# A minibinder at the surface of an SRPBCC protein

The site on the target, an SRPBCC domain-containing protein from Pseudotabrizicola, posed a problem of mixed chemistry. Aromatic and aliphatic side chains lay beside an acidic loop, so a binder had to cover nonpolar surface while accommodating charges that prefer water. All structures and changes in binding were predicted by computation, and none was confirmed by measurement.

Target sequence: MSGRTITLSRLIAAPVARVWRCWTDPTLLPQWFGPEGFTCQTHEIDLRQGGHWIFDMTGPDGKVWPNRHRYTRMEAPHRLEFLLDSGADDEAASEVVMTLTAEGDATRIRYAMTFPSLAARSMAVGFGAVDLGHQTLAKLSVMASTGSLAR

Starting 69-residue minibinder: QDLDLSEFGYFGWLLAARIERAIRRVNPGYGELIKELSEIEDPEEYVRVMRERMSPEDYRRVVEELRSQ

Structure prediction before any mutation:
């Protein structure tokens, strides 16, 4: 992997509209987002272009990590862009570009995270960001393919 | 005390940004060091350069700042 970007891809056995809802329904996103063993505690959520999600992630060891998503582009049902940081304005943000493409009755997700520096990417990779990102996409896959809550 | 990055490992995708913020909060005069650190791809080298280039007092304060969060 080169540059400041990590890209993940996964084929999800669910229609694009269902995967899109998992990202854009404020009752769904906090249920699945994050690696295995992490939970989200939402403070504010407004899933629209120009909106934000301010939340804490609590890891398996009980440590709490503040998170902020700032949604810069939301083009239903195919493209979502947001800035990711810890909520401090004096901290550099990462940029996420997520796209959904239909492949038959399934959905190809691409999730590209661009870090503010090479060091930021290298630290993230060194602490398992790729594996943890795949865990997160696996949880999305489960929710989207078994998520009859949307009925 | 010496900085142990594994202490912060679950949140590694934000770790470098938090370190940079802590350095600026402790002493805003490290702008050039932060630029150099931003290009270091080996976390062990990153910590070594921090320790070498920062005063011992400032380094200690950064570690304390990171632990207070």
């Amino acid at each position: 992997m080169s540059g400041r970007t990590i890209t993940l891809s996964r084929l999800i056995a669910a229609p694009v509209a269902r995967v899109w809802r998992c990202w854009t329904d404020p009752t769904l996103l906090p249920q699945w987002f994050g690696p295995e063993g992490f939970t989200c505690q939402t403070h504010e959520i407004d899933l629209r272009q120009g909106g934000h999600w301010i939340f804490d992630m609590t890891g398996p060891d009980g440590k709490v990590w503040p998170n902020r998503h700032r949604y810069t582009r939301m083009e239903a049902p195919h493209r979502l862009e947001f800035l990711l940081d810890s909520g401090a304005d004096d901290e550099a943000a990462s940029e996420v570009v997520m796209t959904l493409t239909a492949e038959g009755d399934a959905t190809r997700i691409r999730y590209a995270m661009t870090f503010p520096s090479l060091a930021a990417r290298s630290m993230a990779v060194g602490f398992g960001a790729v594996d943890l990102g795949h865990q997160t996409l696996a949880k999305l896959s489960v929710m989207a393919s078994t998520g009859s809550l949307a009925r | 005390q010496d900085l142990d990055l594994s202490e912060f490992g679950y949140f590694g995708w934000l770790l470098a940004a938090r370190i940079e913020r802590a350095i600026r909060r402790v002493n805003p005069g490290y702008g050039e060091l932060i630029k150099e650190l931003s290009e270091i791809e080996d976390p062990e080298e990153y910590v070594r350069v921090m320790r070498e280039r920062m005063s011992p007092e400032d380094y200690r304060r950064v570690v304390e700042e990171l632990r207070s969060q």

## The first helix and its flanking contacts

Round 1 introduced Leu14Ile + Arg18Tyr + Ile40Glu. Binder Leu14 had rested on target Leu84 and Asp85, and Arg18 on target Trp65, while Ile40 grazed target Ala119. This variant's predicted binding was far weaker than that of the running best, the starting design. No reliable pose emerged, so the cause was unresolved.

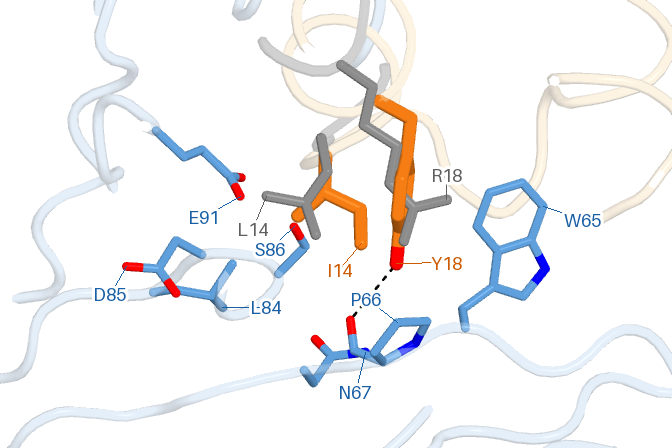
Leu14Ile and Arg18Tyr near target Trp65, Leu84 and Asp85, with old side chains gray, new ones orange and target residues blue. In every panel, a dashed line is a polar contact in that particular model; the text counts only contacts that most of the models share.

Round 2 made one mutation, Ile40Val, at the loop position skimming target Ala119. The computed outcome was essentially no change, and isoleucine stayed. Valine touched the same residue just as lightly, suggesting that the deleted carbon had contributed little.

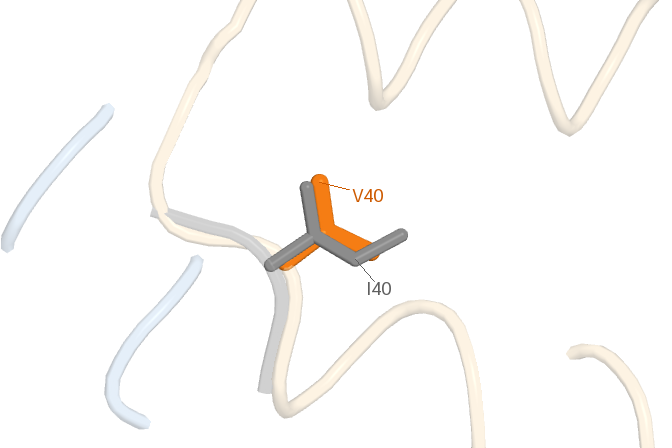
Ile40Val, with no target residue close enough to draw.

In round 3, Ala17Leu enlarged a residue lying against target Glu91. With it, modelled binding weakened. Leucine also reached target Ala92 and Pro116, but binder Glu7 lost its backbone hydrogen bond to target Lys63. The added bulk may have nudged the helix out of position.

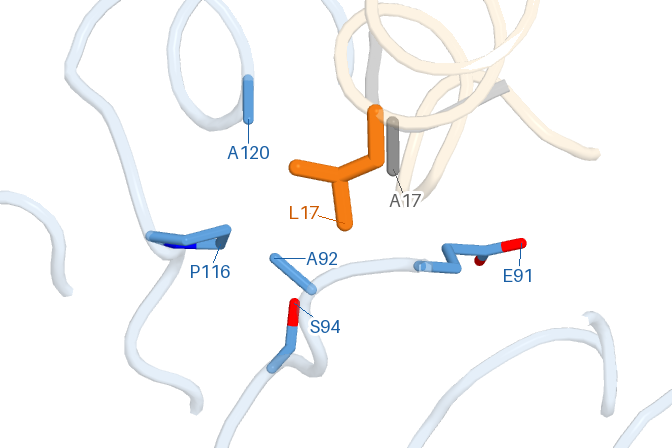
Ala17Leu beside target Glu91, Ala92 and Pro116.

Round 4 combined Phe11Tyr + Leu37Met + Tyr46Ile. Binder Phe11 had contacted target Trp65, Leu37 had brushed target Ala119, and Tyr46 had covered target Ala119 and Met123. If made, these mutations were expected to compromise binding severely. Tyr11 hydrogen-bonded to the backbone of target Pro66, but Ile46 no longer reached target Ala119, and binder Arg21 lost its salt bridge to target Glu91. Such losses plausibly outweighed the new bond.

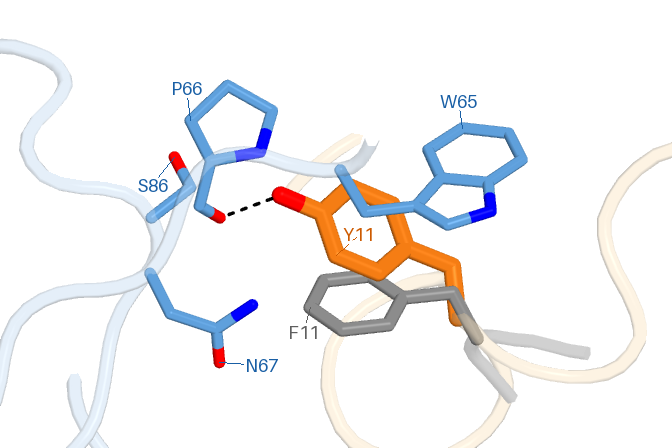
Phe11Tyr beside target Trp65 and Pro66.

Round 5 tested Leu5Arg + Phe11Trp + Ala17Phe, at positions touching target Phe127, Trp65 and Glu91, respectively. The variant's computed binding fell far below that of the running best. It had no dependable pose; two enlarged side chains on the binding helix may have been too much to accommodate.

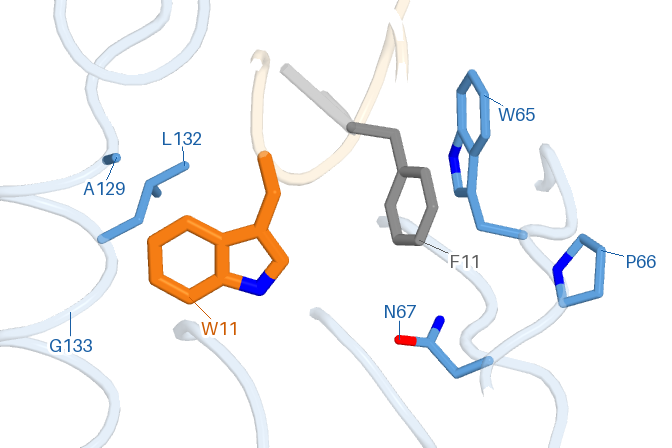
Phe11Trp, laid onto the earlier design's pose, near target Trp65, Pro66 and Asn67.

## Along the acidic loop

Round 6 brought Leu14Glu + Arg25Lys + Ser38Lys. Binder Leu14 had met target Leu84 and Asp85, Arg25 had formed a salt bridge with target Asp90, and Ser38 had shared backbone hydrogen bonds with target Leu118 and Ala119. The predicted result was little change, and the mutations were not kept. Lys38 preserved those bonds, which need no particular side chain, and added contact with target Ser117. This may have offset Lys25 losing the salt bridge and Glu14 approaching the like charge of target Glu91.

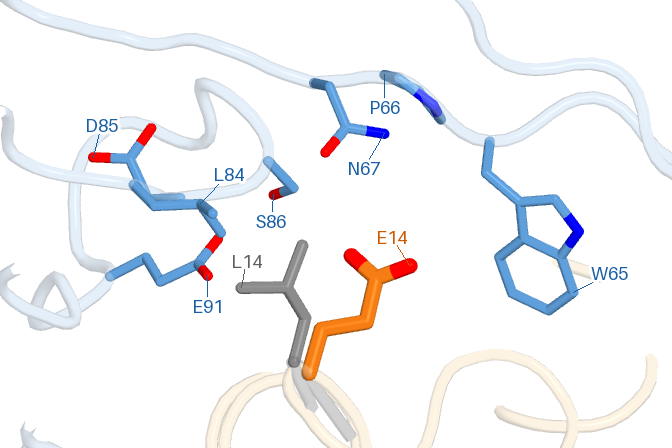
Leu14Glu near target Leu84, Asp85 and Glu91.

Round 7 applied Ile19Arg + Arg21Ser + Ile40Leu. Binder Ile19 had lain on target Met123, Arg21 had engaged target Ala88, Asp90 and Glu91, and Ile40 had skimmed target Ala119. With these mutations, predicted binding weakened sharply, leaving no trustworthy pose. Placing a charge against methionine and removing one from beside the acidic loop were both plausible causes.

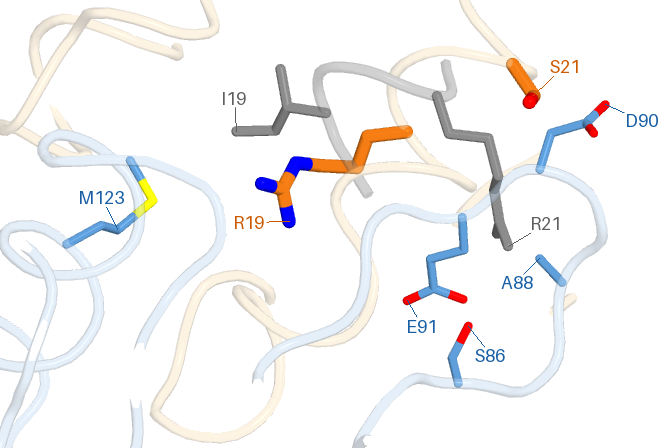
Arg21Ser and Ile19Arg with target Asp90, Glu91 and Met123.

Round 8 comprised Leu14Ile + Ala16Asp + Arg21Tyr. Binder Leu14 had contacted target Leu84 and Asp85, Ala16 had nestled against target Ala120 and Met123, and Arg21 had faced the acidic loop. The model indicated that these mutations would greatly impair binding. No pose was reliable, although burying aspartate against nonpolar side chains would probably be costly.

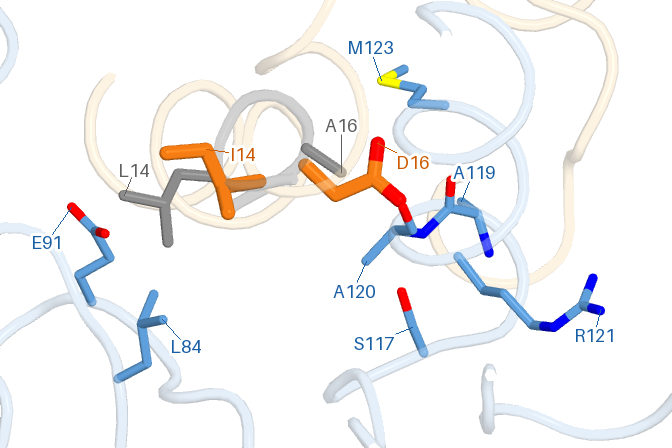
Leu14Ile and Ala16Asp, laid onto the earlier design's pose, near target Leu84, Ala120 and Met123.

## The first helix against the target's strands and helix

Round 9, still from the starting design, introduced Gly9Glu + Phe11Gly + Trp13Met. Binder Gly9 had grazed target Phe127, Phe11 had touched target Trp65, and Trp13 had pressed against target Met113 and Phe115. This variant's predicted binding was stronger, and it became the running best. Glu9 leaned on target Phe127, Gly11 made no lasting contact, and Met13 kept tryptophan's partners while adding target Ala129. Shedding two bulky rings may have seated the helix better, though no mutation was isolated.

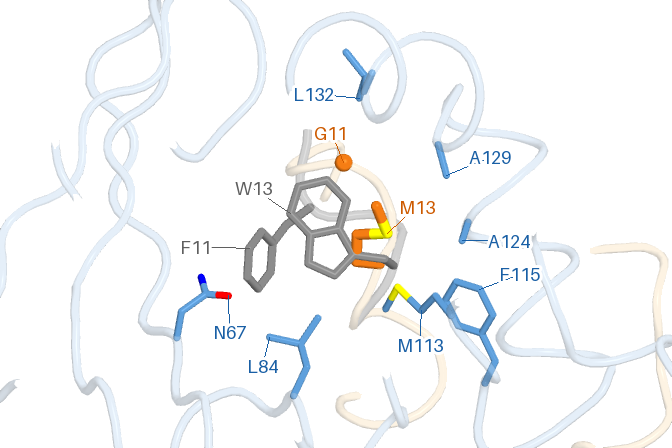
Trp13Met and Phe11Gly with target Met113, Phe115 and Ala129.

Round 10 made the single mutation Leu14Phe, where leucine now touched target Leu84, Asp85 and Ser86. The computed outcome was an improvement, which was carried forward. Phenylalanine retained these neighbours and reached target Asn67. Binder Arg21 and Arg25 lost their salt bridges, suggesting that the ring's broader packing was worth more than those ion pairs.

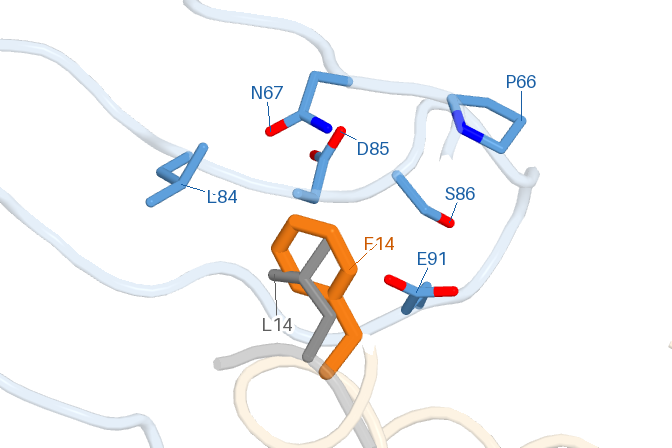
Leu14Phe against target Asn67, Leu84, Asp85 and Ser86.

Round 11 tried Glu9Ser + Leu15Arg + Leu37Met. Binder Glu9 now sat near the like charge of target Asp61, Leu15 on target Met123 and Phe127, and Leu37 at the edge of target Ala119. With this set, modelled binding declined. Arg15 found no steady partner, and binder Ile19 parted from target Met123. Lost hydrophobic packing probably outweighed any relief of repulsion.

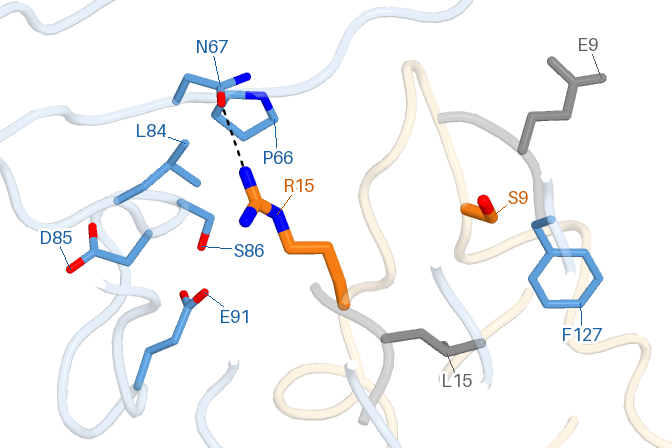
Leu15Arg and Glu9Ser with target Asn67, Leu84 and Phe127.

Round 12 joined Phe8Tyr + Gly12Ser + Arg18Tyr. The old contacts were all faint: binder Phe8 with target Phe127, Gly12 with target Met123, Ala124 and Phe127, and Arg18 with target Glu91. If made, the mutations were expected to improve binding, and this variant became the running best. Ser12 settled against target Phe127 and Tyr18 against target Ser86, while Tyr8 only brushed target Trp65. Firming up marginal contacts may have helped, although some packing elsewhere was lost.

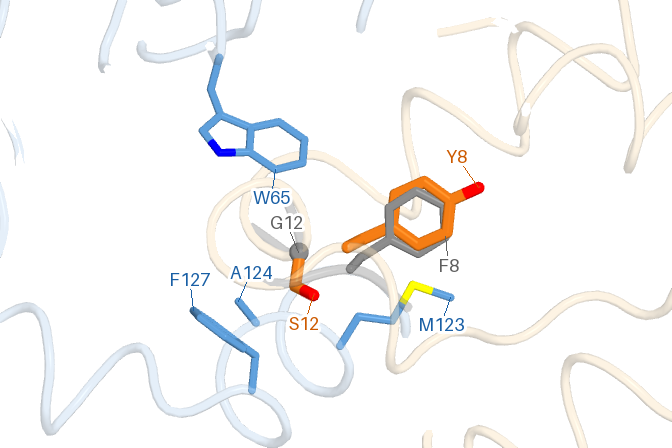
Gly12Ser and Phe8Tyr near target Trp65, Met123 and Phe127.

## The first helix and the loop before it

Round 13 assessed Glu9Lys + Tyr10Leu + Ala16Phe. Binder Glu9 had touched target Phe127, and Ala16 target Ala120. Binder Tyr10 had sat among target Phe38, Met57 and Trp65, hydrogen-bonded to target Asn67. The variant's predicted binding was far weaker than that of the running best. Phe16 added target Met123, but Lys9 and Leu10 held no stable contacts. Losing tyrosine's network was a likely contributor.

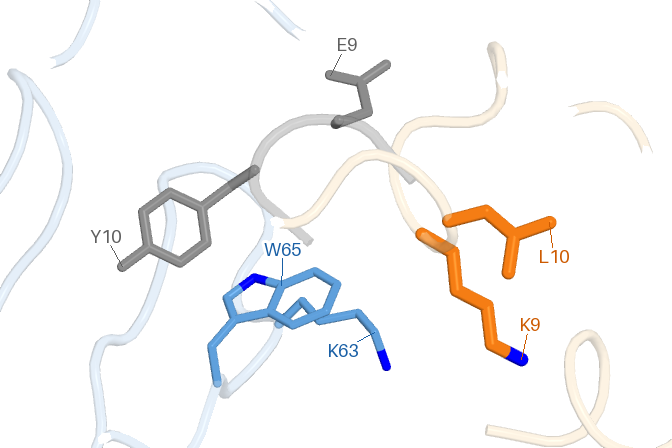
Tyr10Leu and Glu9Lys near target Lys63 and Trp65, with the old binder laid onto the new pose.

Round 14 brought Tyr10Pro + Phe14Tyr + Glu39Ala. Binder Tyr10 had held that same network, Phe14 had covered target Asn67 and Leu84 through Ser86, and Glu39 had grazed target Leu118. The computed outcome was a steep decline. Tyr14 gained hydrogen bonds to target Asn67 and the Asp85 backbone, but Pro10 lay instead against target Phe127 and Leu132. Proline, lacking an aromatic ring and hydroxyl, probably could not replace tyrosine.

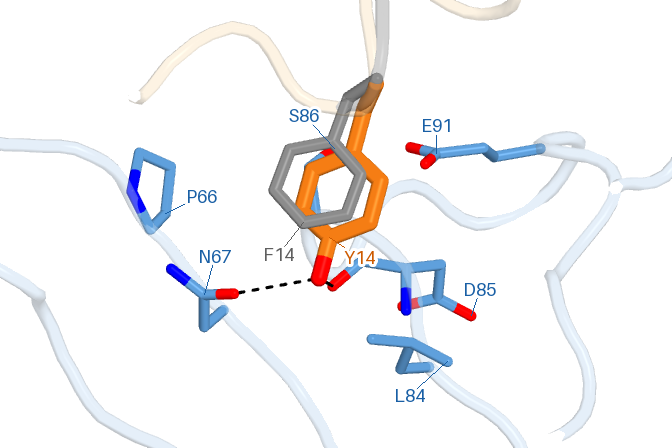
Phe14Tyr beside target Asn67, Leu84 and Asp85.

In round 15, Met13Arg replaced the side chain resting on target Met113 and Phe115. With it, predicted binding weakened. Arginine only skimmed target Leu84, Phe115, Ala124 and Leu132, presumably because this nonpolar patch offered its charge no partner.

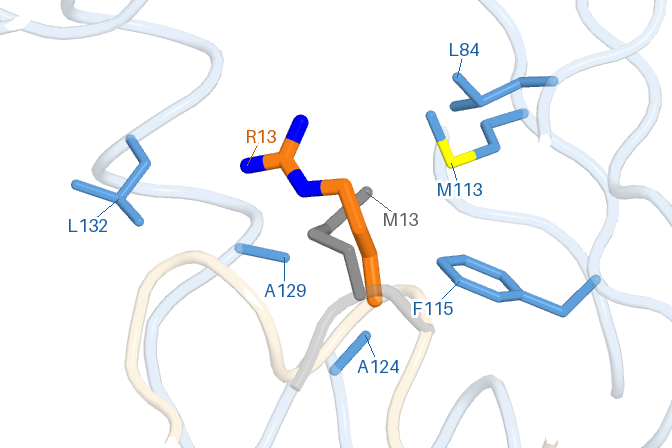
Met13Arg among target Leu84, Met113, Phe115 and Leu132.

## Around target Met123 and the rim

Round 16 combined Glu7Arg + Tyr8His + Tyr46Thr. Binder Glu7 and Tyr8 had lightly touched target Lys63 and Trp65, respectively, while Tyr46 covered target Ala119 and Met123. According to the prediction, these mutations would badly compromise binding. The pose shifted: His8 met target Phe127, Thr46 scarcely reached target Met123, and binder Tyr10 left target Phe38 and Trp65. Shortening residue 46 may have removed a support, though the loop mutations could also have moved the binder.

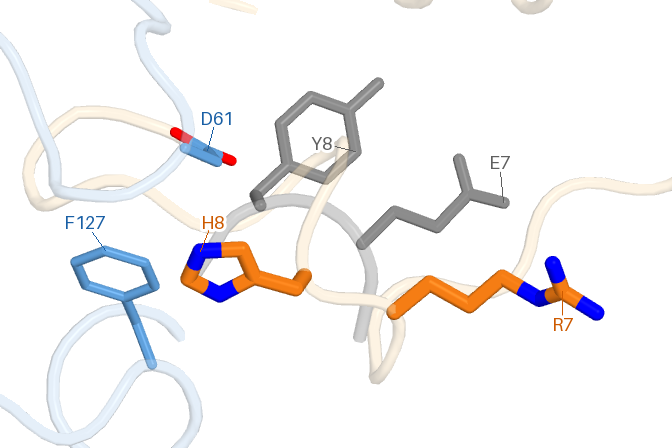
Tyr8His and Glu7Arg near target Asp61 and Phe127, with the old binder laid onto the new pose.

Round 17 tested Glu7Ile + Gly11Ser + Ala16Gly. Binder Glu7 and Gly11 had brushed target Lys63 and Trp65, respectively, and Ala16 had rested on target Ala120. This variant's modelled binding was much weaker than that of the running best. Ser11 met target Trp65, but Gly16 lost alanine's contact and binder Met13 left target Phe115. Glycine at position 16 may have both opened a gap and loosened the helix.

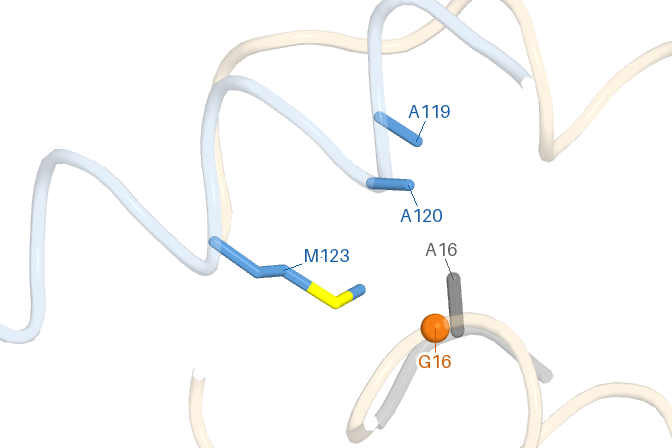
Ala16Gly facing target Ala119, Ala120 and Met123.

Round 18 introduced Leu15Met + Arg21Thr + Glu39Thr. Binder Leu15 had contacted target Met123, Arg21 target Ala88, and Glu39, faintly, target Leu118. The predicted outcome was a large decline. Met15 kept its partner, whereas Thr21 had none, and binder Met13 lost target Phe115. Removing a long, positive side chain beside the acidic loop may have mattered.

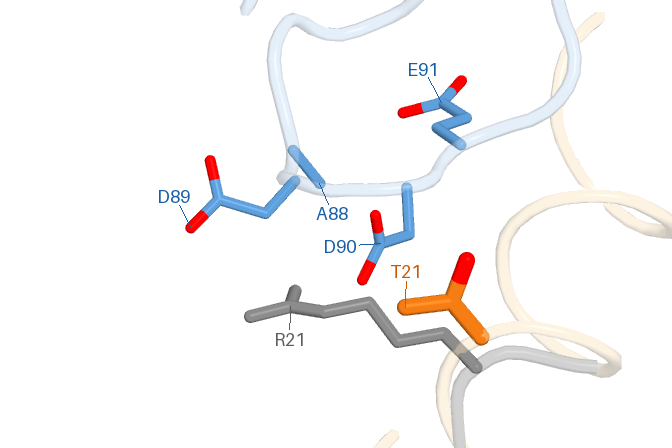
Arg21Thr near target Ala88, Asp89, Asp90 and Glu91.

In round 19, Tyr46Phe removed the hydroxyl from the ring lying on target Ala119 and Met123. With this mutation, computed binding weakened. Phenylalanine kept both partners, so the contacts did not explain the loss.

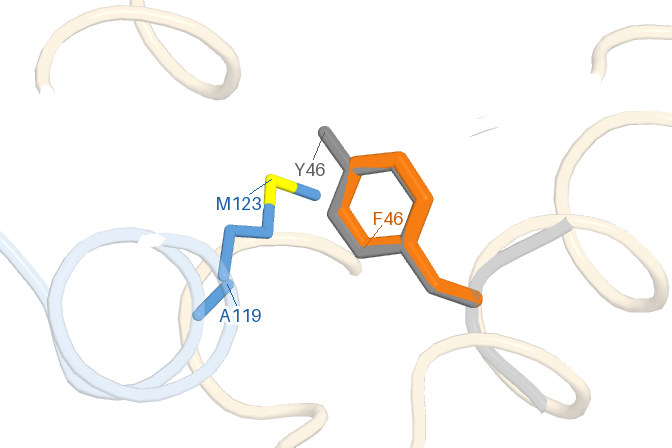
Tyr46Phe against target Ala119 and Met123.

## The whole interface

The best design came from round 12 and carried Phe8Tyr + Gly9Glu + Phe11Gly + Gly12Ser + Trp13Met + Leu14Phe + Arg18Tyr. Its interface was modelled with confidence, and its predicted binding far exceeded that of the start.

Final sequence: QDLDLSEYEYGSMFLAAYIERAIRRVNPGYGELIKELSEIEDPEEYVRVMRERMSPEDYRRVVEELRSQ

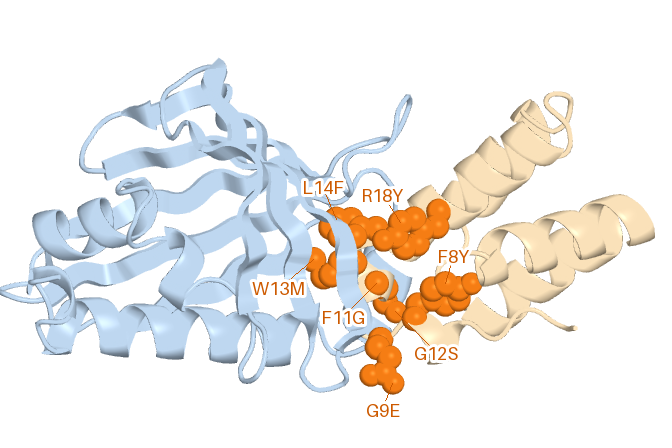
The final complex, with the target pale blue, the binder pale orange and side chains that differ from the start as orange spheres.

The predictions favored a first helix carrying tyrosine at binder position 10 for aromatic packing and a hydrogen bond, flexible nonpolar methionine at 13, and phenylalanine at 14. Single mutations supported the latter two choices, as well as alanine over leucine at 17 and tyrosine over phenylalanine at 46. Backbone hydrogen bonds from binder Ser38 and Glu41 completed the interface along the target's helix.

Less certainly, because the evidence came from combined mutations, the predictions favored glycine at binder position 11, alanine at 16, hydrophobic residues at 15 and 19 against target Met123, and arginine at 21 beside the acidic loop. Binder Glu9, Ser12 and Tyr18 supplied further packing. The predictions disfavored charges at binder positions 13, 15, 16 and 19, extra bulk at 16 and 17, and the loss of tyrosine at 10 or 46.